Fitting a minibinder to a peroxiredoxin

How do you grip a surface that offers so little to hold? This site on the peroxiredoxin from Aquisalimonas is largely helical and rich in alanine, with a few larger hydrophobic groups and several charges. A binder has to cover the nonpolar parts while leaving those charges either a partner or access to water.

Here is the target: MARRLVMTLLNTPPGNAAAPIAQAAVAAALAAEVTVVFTGESGRIAINGVAAGEDSADGTGRSLHDVIRDAVEAGVEFRVCSPALARFGDDLIPEISEVVGAAWLMSQVLEPDTVTLTY

We start from this helical minibinder of 67 residues: SARRRRLERAARAAKAEIEASEREYRRAGGKVDKEARREIERKVMIKVLRDMSDADALEFVVLFRRL

The two are predicted to dock like this:
Amino acid sequence: MARRLVMTLLNTPPGNAAAPIAQAAVAAALAAEVTVVFTGESGRIAINGVAAGEDSADGTGRSLHDVIRDAVEAGVEFRVCSPALARFGDDLIPEISEVVGAAWLMSQVLEPDTVTLTY
Amino acid sequence: SARRRRLERAARAAKAEIEASEREYRRAGGKVDKEARREIERKVMIKVLRDMSDADALEFVVLFRRL
């Protein structure tokens, strides 16, 4: 039985990111160990100011940064891939617990009982 | 707000149902170890969350974890 979800946001623009992040929080409520990784074009979401300037588009009037904060409280871990820092800078939101690379990512997704979703 | 109060009631009801399910499981001779607790909680949470929008589900989970 899968105990770990590694969710990768690869090509999700900030305006579309609230739904996958809410899904990650639901997975944590279903007792999965959940990590969301911002990578590719979606790496910009990890940069300070980007999520705060984006409406969550969920009808609540909250920013995407508010959604990220709630997901952390729900037990979701957030990480960003190191190539994103070269592209977008290193002024990261405080919710990013670690900058990771291919070795970390593959070490996680290759563990038994791990499922992945990519957005 | 009415929405927040509705979600708070749902969170308290979910906690109560989990506790009741743990009691029933023990009464039937089961041990509520980590695996049993995980499965009980998962079943209750699926039932509660299935009819919620993503926004409601996120707020519910936050409220539930605060209890």

Every structure and outcome here is computed, and none has been tested at the bench. We build each mutant on the best design so far, the working design, and compare the two.

We begin with E39L and L58R. On the binder's second helix, E39 grazes target M1, and on its third, L58 rests against target V67 and D70. The mutant is predicted to associate far less readily, and no reliable complex emerges. Putting a charge where leucine packs is a plausible cause, though E39L may contribute.

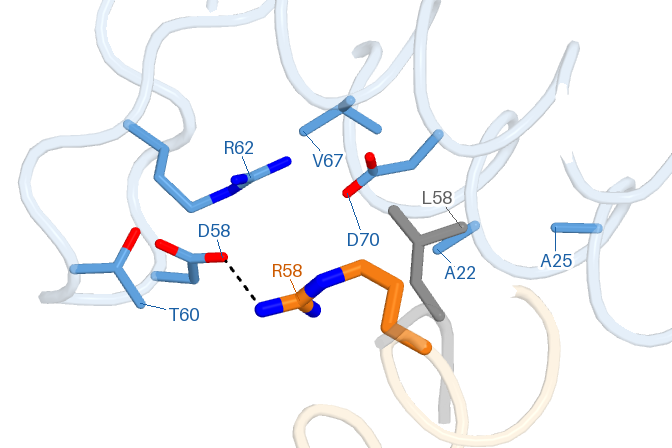
L58R near target V67 and D70, with the old side chain gray, the new one orange and target residues blue. In every panel, a dashed line is a polar contact in that particular model; the text follows the consensus of the predictions, so the two can differ.

Next come R38I and R65K. R38 lies against target A31, while R65 touches target A74 and hydrogen bonds to the backbone there and at E73. Predicted affinity rises, and we keep both mutations. I38 only brushes target R3 and A31, and K65 holds A74 without the hydrogen bonds, so the contacts don't explain the gain.

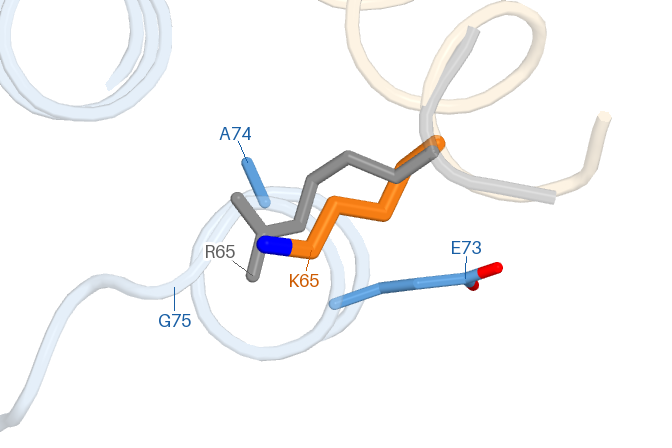
R65K beside target E73, A74 and G75.

Now take D54S and R66K, on the third helix. D54 skims target A19, A22 and Q23, and R66 forms a salt bridge with target E73. The pair is expected to leave the binder less able to bind. K66 preserves the bridge and binder I38 settles onto target A31, but S54 brushes only A22. Perhaps serine is too short, or lysine an imperfect substitute.

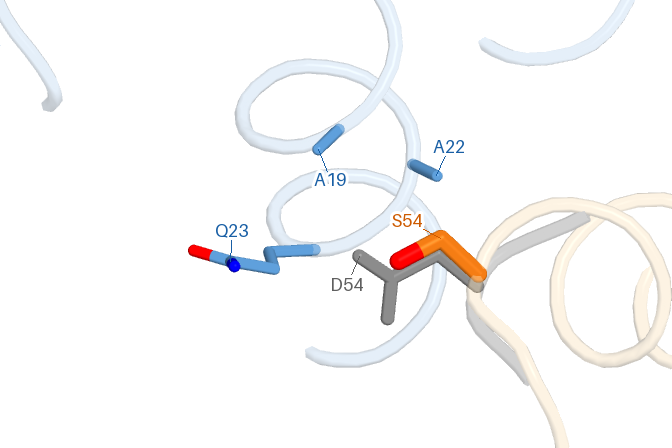
D54S facing target A19, A22 and Q23.

Consider D54I and A57L, replacing that same aspartate and an alanine that just reaches target V26. Modelled binding worsens sharply, with no dependable placement of the binder. The added bulk may crowd the target helix, but we can't say which mutation is responsible.

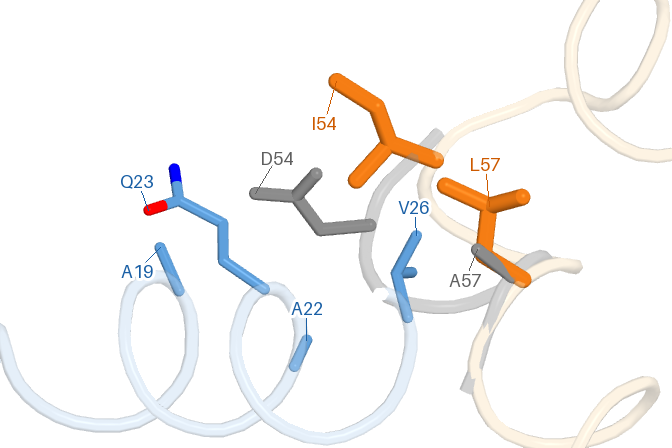
D54I and A57L with target A19, A22, Q23 and V26.

V62Y and R66A replace a valine lying on target D70 and E73 and the arginine paired with E73. Predicted association is far poorer, and the bound arrangement is uncertain. Alanine cannot make the salt bridge and tyrosine may be too large, so either could matter.

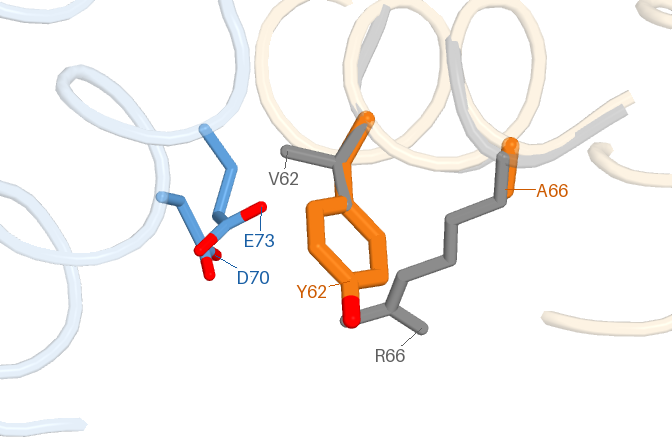
V62Y and R66A opposite target D70 and E73.

V62N and K65I change that valine again, along with the lysine resting on target A74. Computed affinity falls steeply, again without a trustworthy complex. Asparagine may forfeit valine's nonpolar contact, or branched isoleucine may fit poorly where flexible lysine lies.

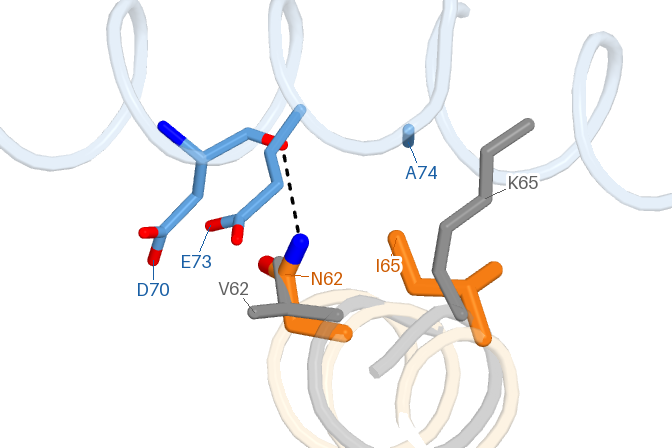
V62N and K65I near target D70, E73 and A74.

We turn to R3Y and R42M. The binder's R3, on its first helix, grazes target T60. Its R42 meets target M1 and L30, close to the like charge of the target's own R3. The mutant is expected to bind less well. M42 keeps the packing without that repulsion, but Y3 finds no lasting partner, and binder E59 now sits near target D70. That meeting of negative charges may offset any relief.

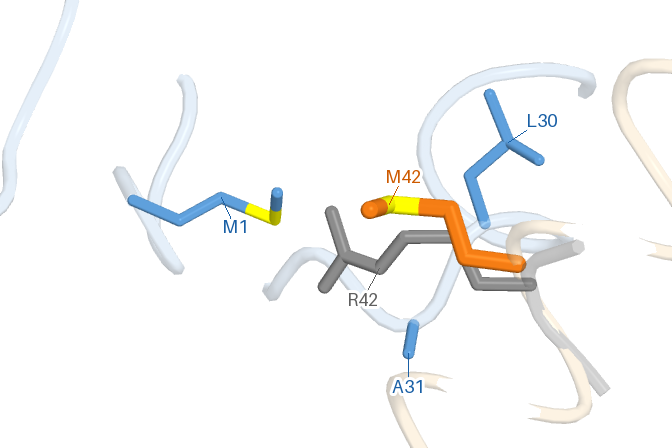
R42M among target M1, L30 and A31.

Consider K65R and R66M, at the binder's contact with target A74 and its bridge to E73. Predicted binding worsens. R65 recovers its backbone hydrogen bonds, while M66 makes no stable contact, suggesting that those bonds don't repay the lost salt bridge.

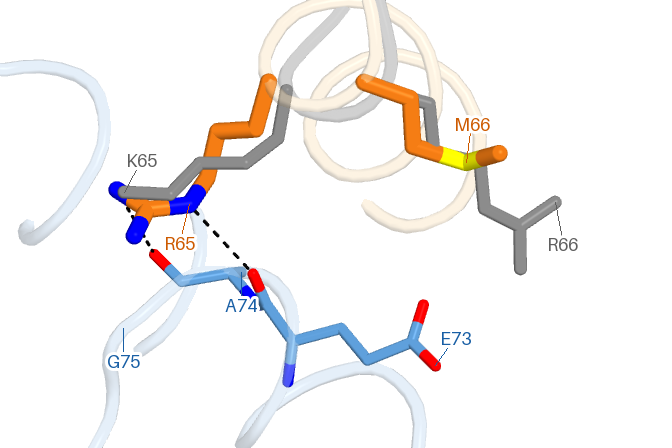
K65R and R66M beside target E73, A74 and G75.

E35D and E41Q alter two second-helix glutamates, neither in sustained contact with the target. This mutant is predicted to associate more readily and becomes the working design. D35 touches target M1 and forms a salt bridge with target R3. Q41 meets target A31 and hydrogen bonds to the backbone of A29. Binder I38 also closes onto M1 and A31, although binder K34 nears the positive target R3 and binder A55 loosens from target D58. The shorter acid may position its charge better, and the amide can donate a hydrogen bond, so both could help.

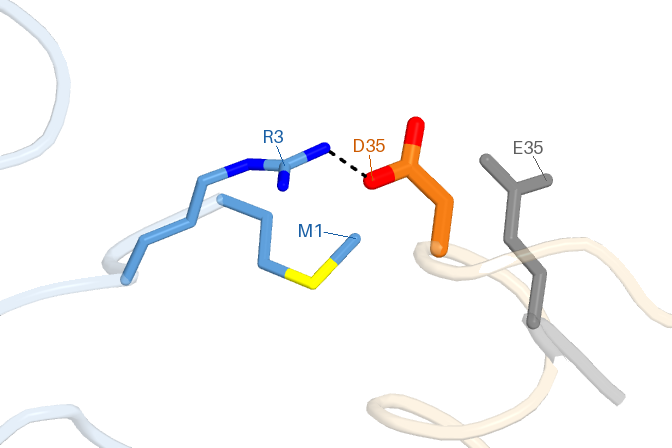
E35D with target M1 and R3.

Now we try D54L and V61A. In the working design, D54 rests on target A22, and V61 on target A29 and A74. Predicted affinity rises greatly, and both mutations carry forward. L54 spreads across target A19, A22 and Q23, and A61 sits against target A25. Binder L58 gains target A22 and binder K65 lies against A74, while binder I46 eases off target L30. Leucine probably covers the small nonpolar residues better, and alanine may let the helices seat more closely.

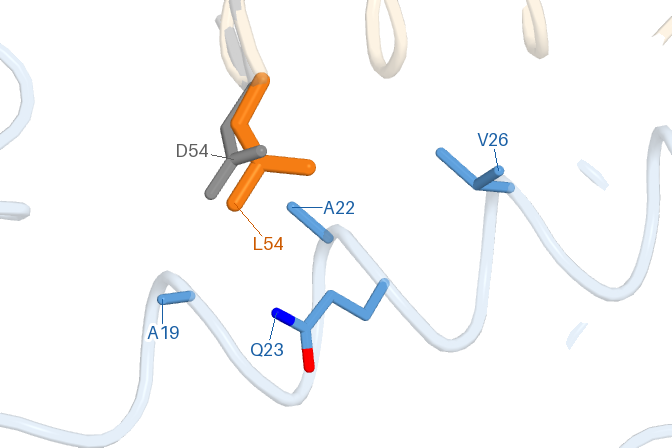
D54L facing target A19, A22, Q23 and V26.

I46T and K65R change a light touch on target L30 and the contact with target A74. The binder is expected to bind about as well, so the working design stands. T46 and R65 keep those same contacts, which may explain the indifference.

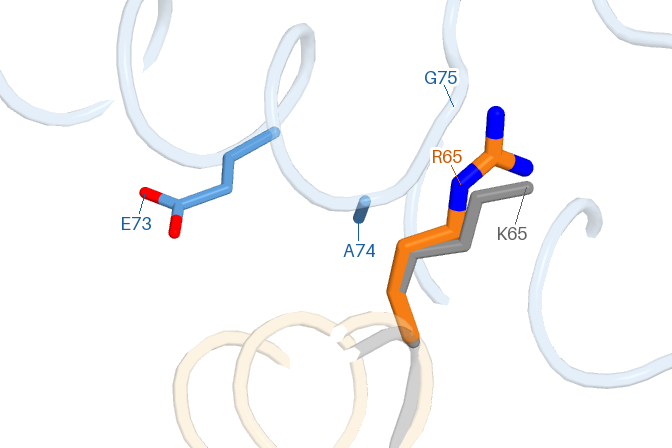
K65R near target E73, A74 and G75.

Consider D35E and A61V, which restore two starting residues. D35 engages target M1 and R3, and A61 meets target A25. Modelled binding becomes much worse. E35 keeps the salt bridge but loses M1, and V61 returns to target A29 and A74. Binder I38 and Q41 lose some packing, while A55 and R66 gain some. This fits a preference for short side chains here, without separating the two positions.

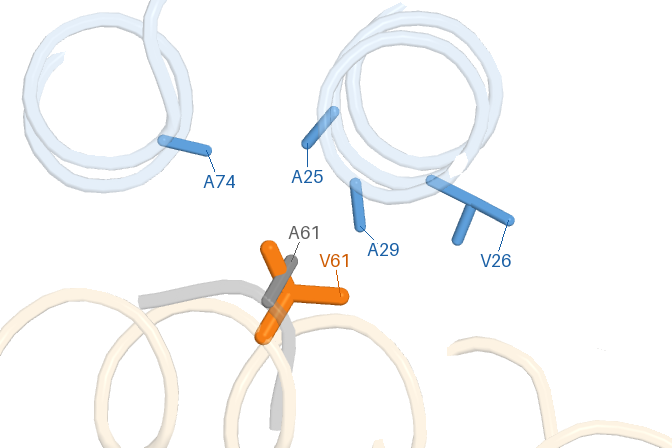
A61V among target A25, V26, A29 and A74.

V32L and K65R involve a binder loop residue with no regular target contact and the lysine on target A74. The mutant is predicted to associate about as readily, and we don't keep it. L32 stays unengaged, and R65 extends to target G75 without evident benefit.

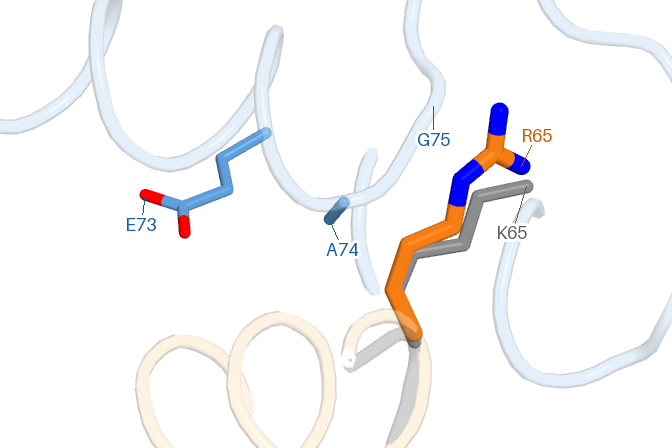
K65R alongside target E73, A74 and G75.

Next are L54F and A57I. L54 covers target A19, A22 and Q23, and A57 brushes target V26. Computed affinity falls sharply. I57 now presses on V26 and binder M45 on target A29, but F54 loses A19 and binder L58 loses A22. The bulkier pair may disturb the seating of the third helix.

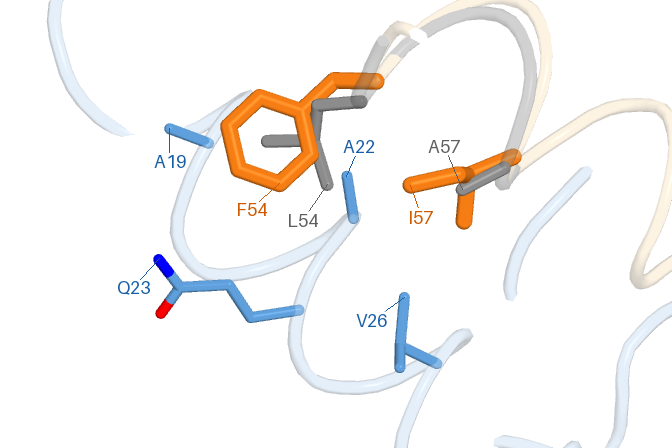
L54F and A57I with target A19, A22, Q23 and V26.

A55S and E59Q replace an alanine skimming target D58 and T60 and a glutamate with no persistent partner. Expected binding is about level, and the working design stays. S55 still only skims and Q59 remains free, so both positions seem peripheral.

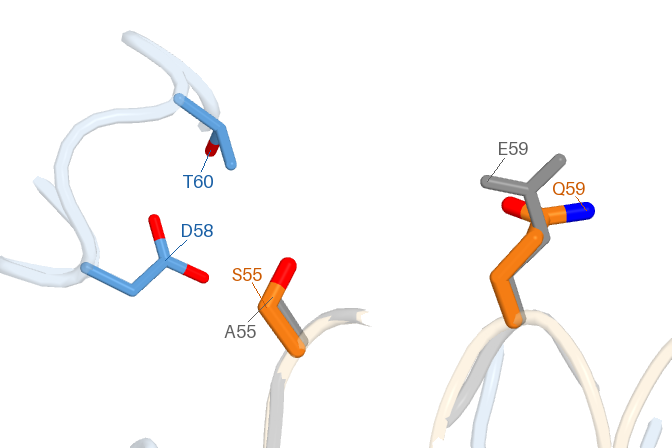
A55S and E59Q near target D58 and T60.

Consider A57Q and K65R, where the alanine grazes target V26 and the lysine lies on target A74. Predicted binding hardly changes, so neither is kept. Q57 rests on V26, R65 on A74 and G75, and binder M45 on target L30. The added contacts bring no apparent advantage, though position 57 can evidently accommodate a longer, flexible side chain.

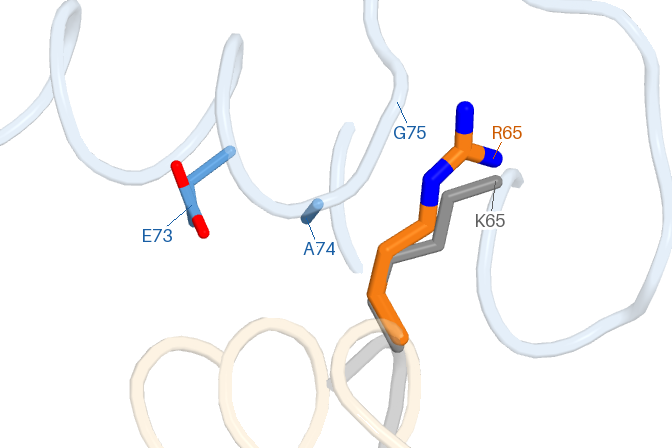
K65R opposite target E73, A74 and G75.

The best design overall carries E35D, R38I, E41Q, D54L, V61A and R65K. Its interface is modelled with confidence, and it is predicted to bind far better than the start.

Here is its sequence: SARRRRLERAARAAKAEIEASEREYRRAGGKVDKDARIEIQRKVMIKVLRDMSLADALEFAVLFKRL

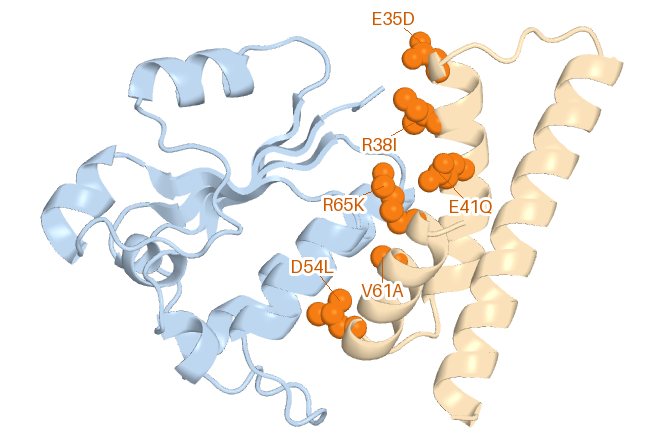
The final complex, with the target pale blue, the binder pale orange and side chains that differ from the start as orange spheres.

So what does this target want? Since the mutations come in pairs, each single preference is an inference. On the binder's third helix, the predictions favor a closely fitted nonpolar face: leucine at 54 over target A19, A22 and Q23, leucine at 58 on A22, V67 and D70, a small alanine at 61 against A25, and valine at 62 on D70 and E73. Beside it, they favor arginine at 66 to pair with target E73, and accept lysine or arginine at 65.

On the second helix, they favor aspartate at 35 for target R3, isoleucine at 38 for target M1 and A31, and hydrogen bond donors for the target backbone, glutamine at 41 and arginine at 42. They disfavor mutants that put arginine at 58, tyrosine or asparagine at 62, or an uncharged residue at 66, and those that combine bulky hydrophobic groups at 54 and 57. On this alanine-rich surface, the size and shape of a side chain appear to matter as much as how greasy it is.